# Nanobody edits against an alphaproteobacterial transmembrane protein

The target is a transmembrane protein from Alphaproteobacteria, or possibly one domain of it: MAAASSGQTTAQAVHAFWFEEATPEQWFVRDRAFDRAISERFGAAHQAACEARLDDWQATARGALALILLLDQFSRNIYRDDARAFAQDVLALEAAKQALARSFDQHRPDREKAFFYMPFMHSENLTVQEQSVALFKANQPASDNLRYAIEHHEIIAQFGRFPHRNQVLGRPSTPEEIAFLDAGGFNP

The starting nanobody, numbered sequentially along its chain: QVQLQESGGGLVQAGGSLRLSCAASGTTIKFIALGWYRQAPGKEREFVAAILFFGFTVYADSVKGRFTISRDNAKNTVYLQMNSLKPEDTAVYYCAVLNGGYLDPDDVKYWGQGTQVTVSS

Folding the sequences together gives this model.
């Protein structure tokens, strides 16, 4: 368990915020006030996670999930329309792989399971996208989350990357990606 | 280029139902977030309902339980089923392509032409 130094954020506080204080609407609808609240309240913990200073949170299922949330989800809340939203995706995926190797997802509610798997869904690697679909198919076959995973896989299969990230990442878009983005695109 | 064409508006008595349709061209609606907005005379456009990238639906409090947003990817069409209509629902209804998961009308990427719904008492 990560030690909260001088009243710093705990893994339990992160977990409770996401699953008890936040609503599913807040997970999917972009809200500037919600994003600001995350940045103000959890910005220091997010920075610590990015610097690999919270690795001992991985000792428990709840702590591992809290670390994944900081790296995968809170990065996106804190850094809208900014490359830093995606900068921790590799670390989040590694944390998720470690959690799954220890079966930390298997005894958690379905809502929590989904967030153990989301780092796989966010990868631009096609093999990892196939793993994402397999995880949701095996563990949540009747949920909307399987459909989400399939849609992400289709984008990577078509383009090799998520075109909506190109601008903030400084990646020139192909004519096919430009046409896709101009038609509304995929910009979750 | 993206075009949205609403249909299905009209005059209906309070308590009645209408189904609005929004046919999209120049895009495949499967991968985009879509919404319905409305504007009553003298008021700003306000959010009514959205269906987001993941199929997650969200509704304004004033319409929850009465309105249902849905889509048919094969027909490239989004729908708004409006039940238990009230005079307060009288407005021009607009289909919209959303910018990410933002619901604020100022964040909307593309607007439809609008269709009038009038609910008489």
């Amino acid at each position: 368990m990560a030690a909260a130094s001088s009243g710093q954020t705990t893994a339990q506080a992160v977990h409770a915020f996401w699953f008890e204080e936040a609503t599913p609407e807040q997970w999917f609808v972009r809200d500037r006030a919600f994003d600001r609240a995350i940045s103000e309240r959890f910005g220091a913990a997010h920075q610590a996670a990015c610097e690999a200073r919270l690795d001992d949170w991985q000792a428990t299922a709840r702590g591992a999930l809290a670390l994944i949330l900081l790296l995968d989800q809170f990065s996106r809340n804190i850094y809208r329309d900014d490359a830093r939203a995606f900068a921790q995706d590799v670390l989040a995926l590694e944390a998720a792989k470690q959690a799954l190797a220890r079966s930390f997802d298997q005894h958690r509610p379905d809502r929590e399971k989904a967030f153990f798997y989301m780092p796989f869904m966010h990868s631009e690697n096609l093999t990892v996208q196939e793993q994402s679909v397999a995880l949701f198919k095996a563990n949540q076959p009747a949920s909307d989350n399987l459909r989400y995973a399939i849609e992400h896989h289709e984008i990577i299969a078509q383009f090799g990357r998520f075109p909506h990230r190109n601008q903030v990442l400084g990646r020139p878009s192909t004519p096919e990606e430009i046409a896709f983005l101009d038609a509304g695109g995929f910009n979750p | 280029q993206v075009q949205l064409q609403e249909s299905g508006g009209g005059l209906v008595q309070a308590g009645g139902s209408l189904r609005l349709s929004c046919a999209a061209s120049g895009t495949t609606i499967k991968f985009i977030a879509l919404g319905w907005y409305r504007q009553a005379p003298g008021k700003e456009r306000e959010f009514v309902a959205a269906i987001l990238f993941f199929g997650f639906t969200v509704y304004a409090d004033s319409v929850k339980g009465r309105f249902t947003i849905s889509r048919d990817n094969a027909k490239n069409t989004v729908y708004l089923q409006m039940n238990s209509l009230k005079p307060e629902d009288t407005a021009v209804y607009y289909c919209a392509v959303l910018n990410g998961g933002y619901l604020d009308p100022d964040d909307v990427k593309y607007w439809g032409q609008g269709t009038q719904v009038t609910v008489s008492s």

All structures and effects described here are computed predictions, plausible but untested by experiment.

## The CDR loops and the target's C-terminal tail

Adding F53H+N99G to the binder should make binding tighter, as modelled. In CDR2, F53 rests on target N187 and P188, whereas H53 lies against target Y148, E151 and F186 and hydrogen-bonds to E151. In CDR3, N99 only grazes target N187, while G99 reaches it with a backbone hydrogen bond. Binder F31 also pairs its backbone with that of target F186. Either edit could be responsible, and both enter the running best.

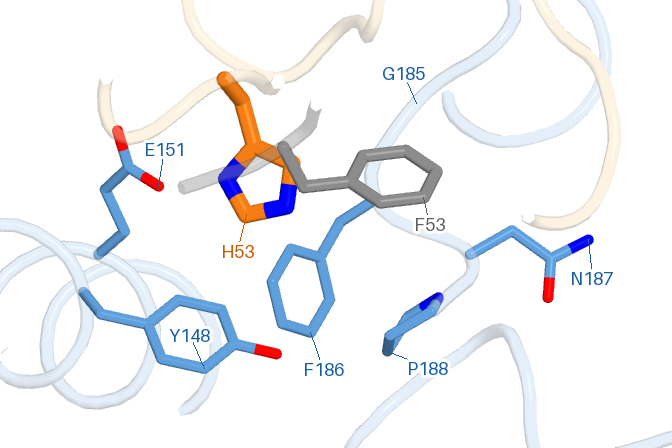
F53H near target Y148, E151 and F186 to P188, with the old side chain gray, the new one orange and target residues blue. Only one of the repeated predictions is pictured each time, with dashes for its possible hydrogen bonds; the text follows the consensus of the predictions, so the two can differ.

Think of T27M as a large predicted downgrade to binding. In CDR1, T27 touches target A183, and methionine extends to G184 as well. Nearby, binder F31 shifts toward target G185 and F186, losing its contact with I155 and its backbone bond to F186. The flexible side chain may cost more by unsettling the loop than it gains in surface. T27 stays.

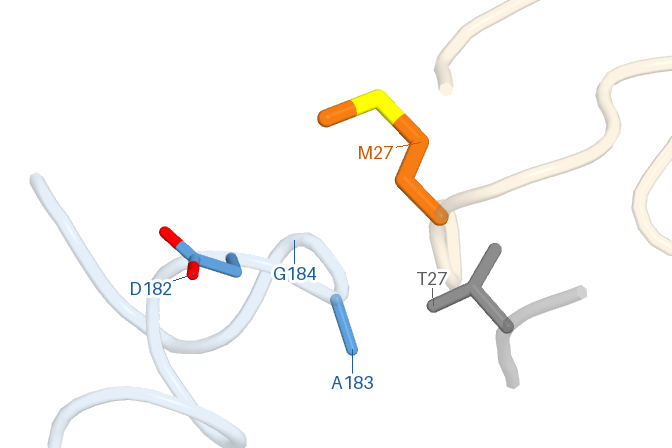
T27M beside target D182, A183 and G184.

## CDR2 and CDR3 along target residues 24 to 30

The F56G+Y110D substitutions are predicted to reduce affinity sharply. In CDR2, F56 covers target P24, E25 and F28, while Y110 in CDR3 touches target A183 and hydrogen-bonds to the backbone of D182. The edited binder cannot be placed reliably and is dropped. Glycine removes a broad nonpolar surface and aspartate may repel target D182, but the two effects cannot be separated.

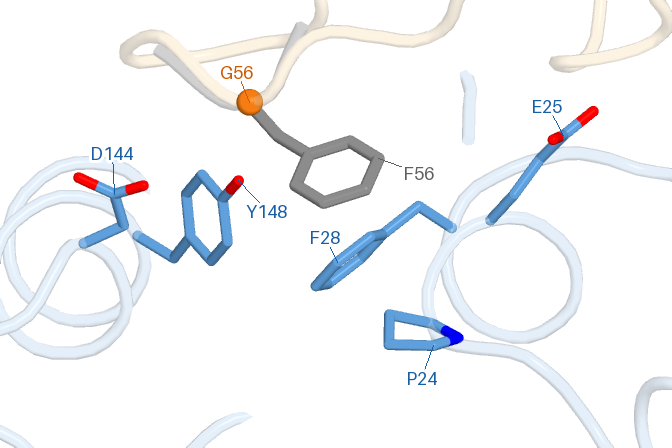
F56G with target P24, E25, F28, D144 and Y148.

The G99L+G100F variant of the binder loses predicted affinity. In CDR3, F100 keeps the glycine's backbone bond to target R30 and lays its ring against R30 and N187. L99, however, gives up the backbone bond to target N187 and finds no lasting contact. This turn may need glycine's small size or flexibility, and both glycines are retained.

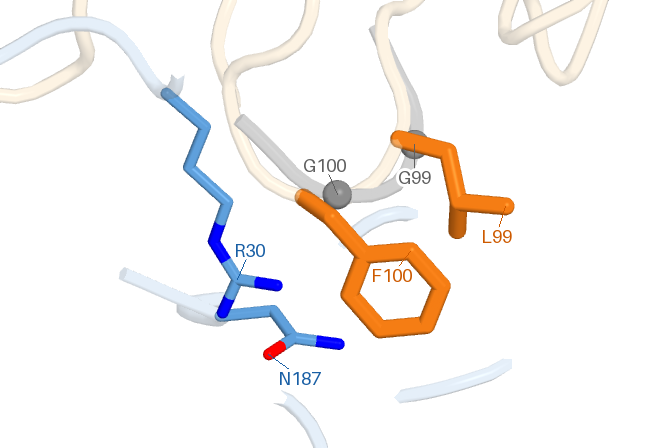
G99L+G100F next to target R30 and N187.

There is reason to expect that L52H+Y110K makes binding much weaker. In CDR2, L52 sits against target F28, a nonpolar neighbor that probably suits histidine less well. Lysine replaces the tyrosine that engages target D182 and A183. No reliable placement emerges for this design, so there are no new contacts to interpret, and neither edit is kept.

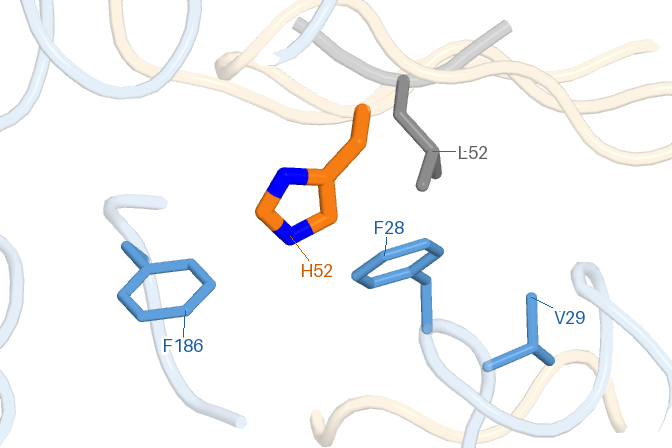
L52H with target F28, V29 and F186.

## Around target Y148 and R30

The complex with the binder bearing F54N+K109T is predicted to be far looser than with the running best. In CDR2, F54 lies among target F28, D144, R147 and Y148, with a backbone bond to R147, but asparagine retains only Y148. In CDR3, K109 leans on target D182 and G184, which the shorter threonine no longer holds. Lost packing at either site could explain the result, and the design is discarded.

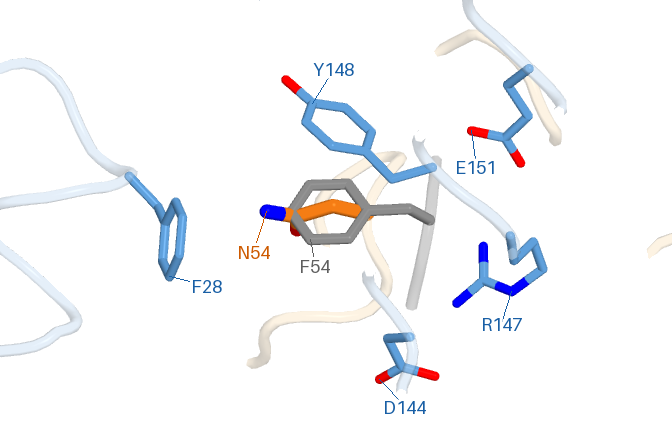
F54N among target F28, D144, R147, Y148 and E151.

Adding F54I+Y102E to the binder is expected to make binding much weaker. Isoleucine still meets target F28 and Y148 but loses D144 and R147, and binder R71 ends up near the like-charged target R147. In CDR3, Y102 lies against target R30 and R32, and glutamate forms salt bridges with them instead. Those charge pairs may be too exposed to repay the loss of the aromatic rings. The running best stands.

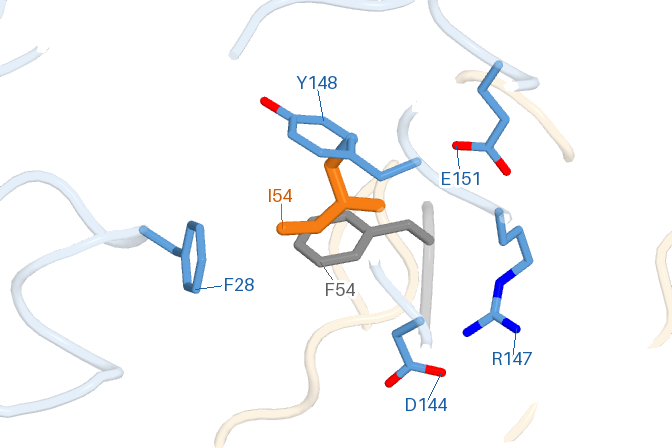
F54I with target F28, D144, R147 and Y148.

Think of T27R+Y102H as a large downgrade to predicted binding. R27 touches only target A183, as threonine does, so its length and charge find no new partner. The smaller ring of H102 keeps target R30 but lets go of R32, and binder H53 loses its hydrogen bond to target E151. Either edit may be at fault, and neither is carried forward.

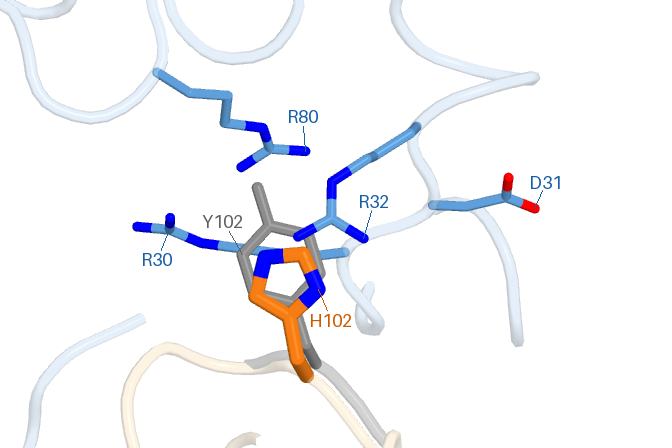
Y102H beside target R30, D31, R32 and R80.

## The target's last helix and the tail beyond it

The L98F substitution is roughly neutral for computed affinity. Leucine and phenylalanine alike only skim target G184 from this CDR3 position, so the ring has little to bury against the target. Binder G100 loses its bond to target R30 and binder D107 its salt bridge to target R32, with little apparent net cost. L98 stays.

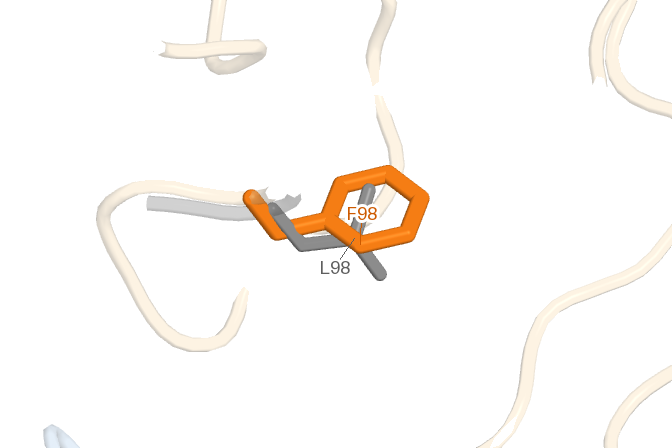
L98F, with no target residue close enough to be drawn.

The T27Y variant of the binder is predicted to gain affinity. Threonine reaches only target A183, whereas tyrosine spreads across A179, F180 and A183 on the last helix, with no contacts changing elsewhere. A flat, rigid ring seems to fit this nonpolar patch, which neither methionine nor arginine covers. This edit comes alone, so the credit is clear, and Y27 joins the running best.

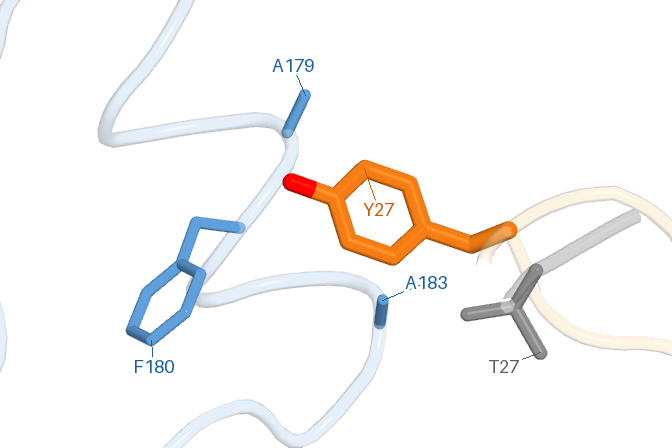
T27Y against target A179, F180 and A183.

There is reason to expect that H53F+G101A makes binding stronger. Restoring F53 gives up the hydrogen bond to target E151 and sets the ring on F186, N187 and P188. In CDR3, A101 preserves the backbone pairing with target R30 and adds packing against it, perhaps also stiffening the loop. Both edits are kept. Their shares are unknown, but the histidine's hydrogen bond appears dispensable.

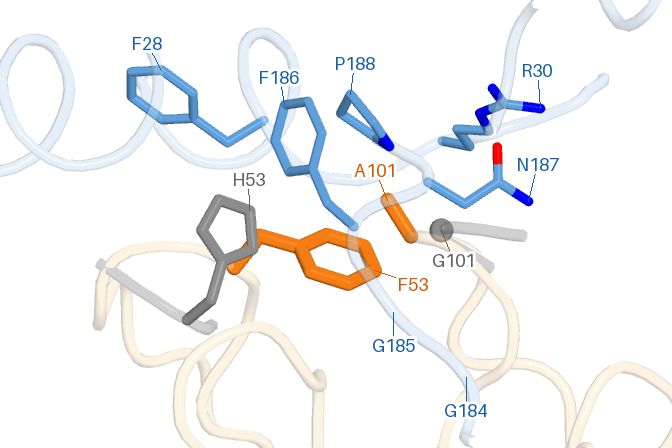
H53F+G101A with target F28, R30 and G184 to P188.

The complex with the binder bearing Y27T+L103I is expected to be far looser than with the running best. T27 hydrogen-bonds to the backbone of target A183 but abandons the tyrosine's packing along the helix. In CDR3, I103 touches target V29 just as leucine does. Given the earlier result for T27Y alone, losing the ring is the likelier cause, though L103I may contribute. Both are rejected.

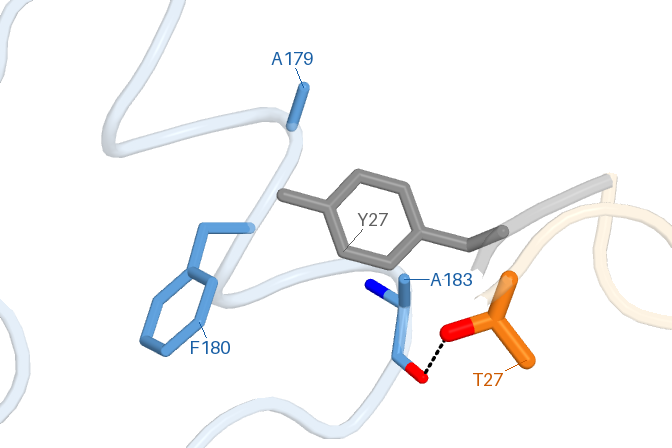
Y27T beside target A179, F180 and A183.

## The CDR2 face

Adding F54Y+K109N to the binder should make binding much weaker, by prediction. Y54 keeps the backbone bond to target R147 and the contact with Y148, and also reaches F28, H152, F186 and P188. N109 loses the lysine's packing on target D182 and merely brushes G184. Burying a hydroxyl may be costly, or the lysine may matter, and the contacts do not settle which. Neither edit is adopted.

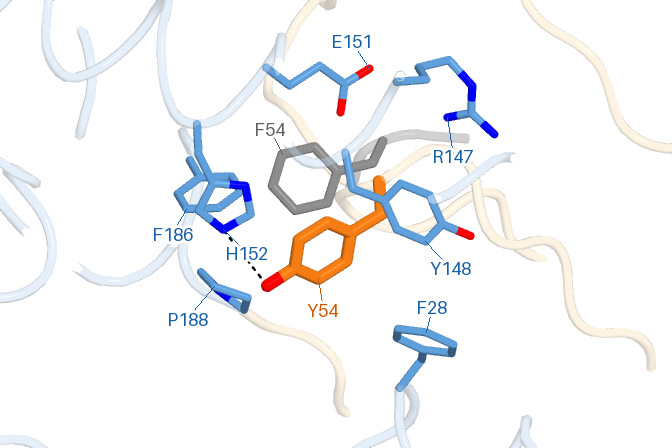
F54Y among target F28, R147, Y148, H152, F186 and P188.

Think of A33L+F56L as a large predicted downgrade to binding. In CDR1, A33 scarcely reaches target G184, while binder F56 rests on target E25 and F28. The variant has no dependable bound arrangement and is set aside. Leucine might crowd the binder's loops at position 33, or be a poor stand-in for a flat ring at 56.

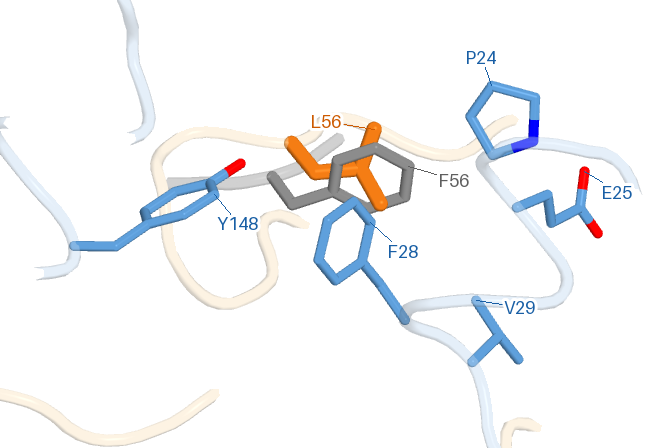
F56L, laid onto the earlier design's pose, near target P24, E25, F28, V29 and Y148.

The L52Q substitution greatly reduces predicted affinity. Glutamine touches target V29 as leucine does, and the only contact lost is between binder V58 and that same valine. The likely trouble is a polar amide shedding water to sit in a nonpolar spot without a hydrogen-bond partner on the target. That reading also fits the design containing L52H, and leucine stays.

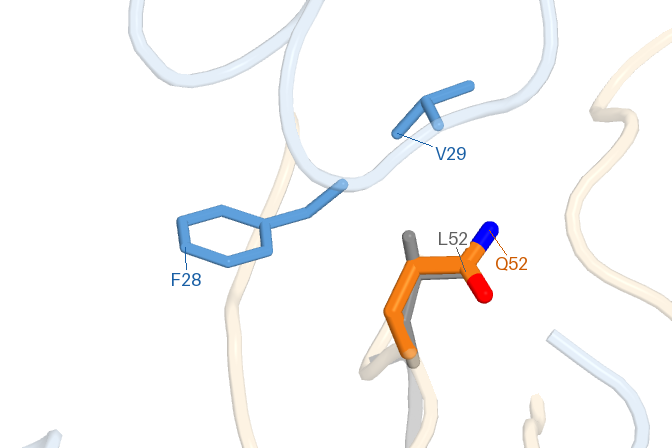
L52Q next to target F28 and V29.

The V58F variant of the binder is expected to lose affinity. In CDR2, V58 contacts target E25 and V29, and phenylalanine adds F28. Its binder neighbor F56, however, leaves target E25 for D144. The larger ring may be displacing a side chain that is already well seated, and V58 is retained.

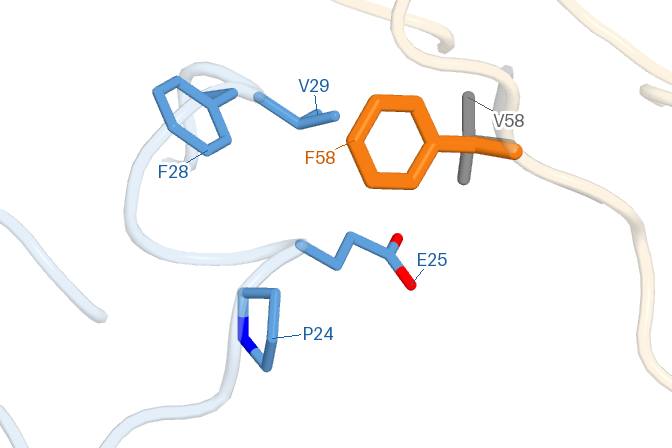
V58F with target P24, E25, F28 and V29.

## The CDR1 and CDR2 side chains facing target I155 and F28

There is reason to expect that F31I makes binding much weaker. In CDR1, F31 nestles among target E151, E154, I155 and F180, its backbone paired with that of F186. Isoleucine holds only E151 and I155. Binder Y27 also loses target F180, and binder K30 its salt bridge to target E154. The ring, which stays, seems to bridge the target's helices and position the rest of CDR1.

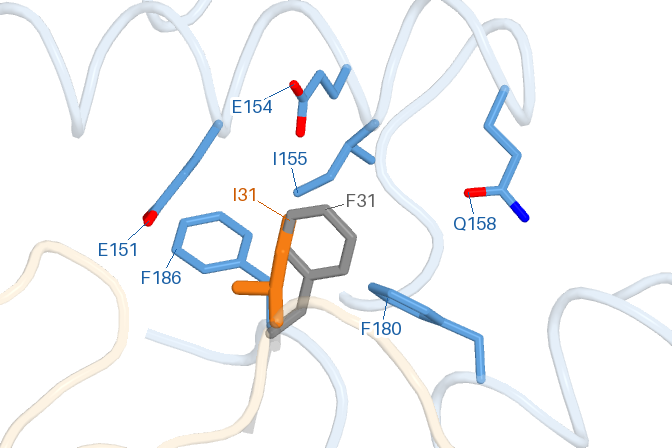
F31I among target E151, E154, I155, Q158, F180 and F186.

The complex with the binder bearing L52F+F56E is predicted to be far looser than with the running best. Before the edits, L52 meets target V29 and F56 covers target E25 and F28; afterward the binder cannot be positioned with confidence. Phenylalanine may be too bulky at 52, and glutamate at 56 would bring negative charge toward target E25. Neither edit is kept.

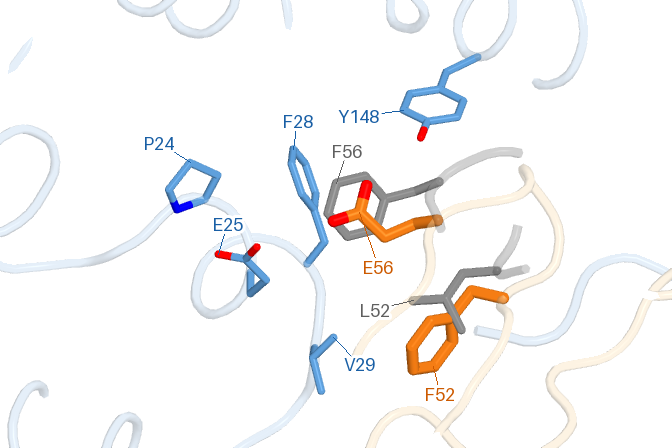
L52F+F56E near target P24, E25, F28, V29 and Y148.

## The whole interface

The best design overall carries T27Y+N99G+G101A, with position 53 back at its original phenylalanine. Its interface is modelled with confidence, and it is predicted to bind far better than the starting nanobody.

Its sequence: QVQLQESGGGLVQAGGSLRLSCAASGYTIKFIALGWYRQAPGKEREFVAAILFFGFTVYADSVKGRFTISRDNAKNTVYLQMNSLKPEDTAVYYCAVLGGAYLDPDDVKYWGQGTQVTVSS

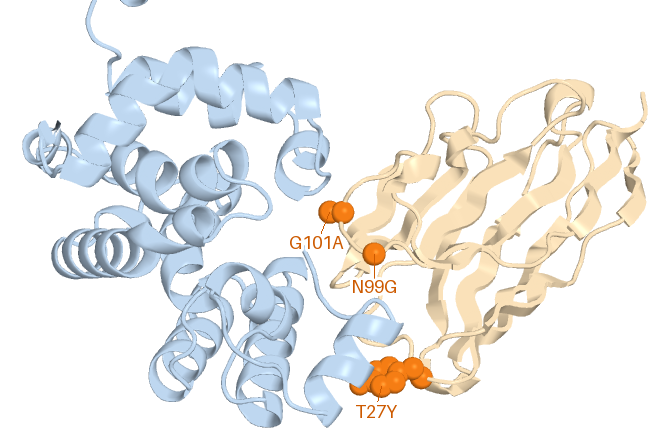
The final complex, with the target pale blue, the binder pale orange and side chains that differ from the start as orange spheres.

The predictions favor a binder that lays aromatic rings on the target's helices and makes backbone hydrogen bonds to its loops. The clearest evidence is in CDR1, where Y27 covers target A179, F180 and A183, and F31 sits between target I155 and F180. In CDR2, they favor modest aliphatic side chains, L52 and V58, around target V29.

Support for the other positions comes from paired edits and is less direct. It points to phenylalanines at binder 53, 54 and 56, facing the target's tail, Y148 and F28 respectively. In CDR3 it favors small residues, G99 and A101, whose backbones bond to target N187 and R30, along with Y102 against target R30 and R32, and K109 and Y110 near target D182.

The predictions argue against long flexible side chains at binder 27, losing the ring at 31, polarity at 52 and extra bulk at 58. Every design that replaces F56 also loses a reliable placement, though always alongside another edit. New contacts, even salt bridges, are a poor guide by themselves: the modelled interface tends to favor added packing that leaves the neighboring rings seated.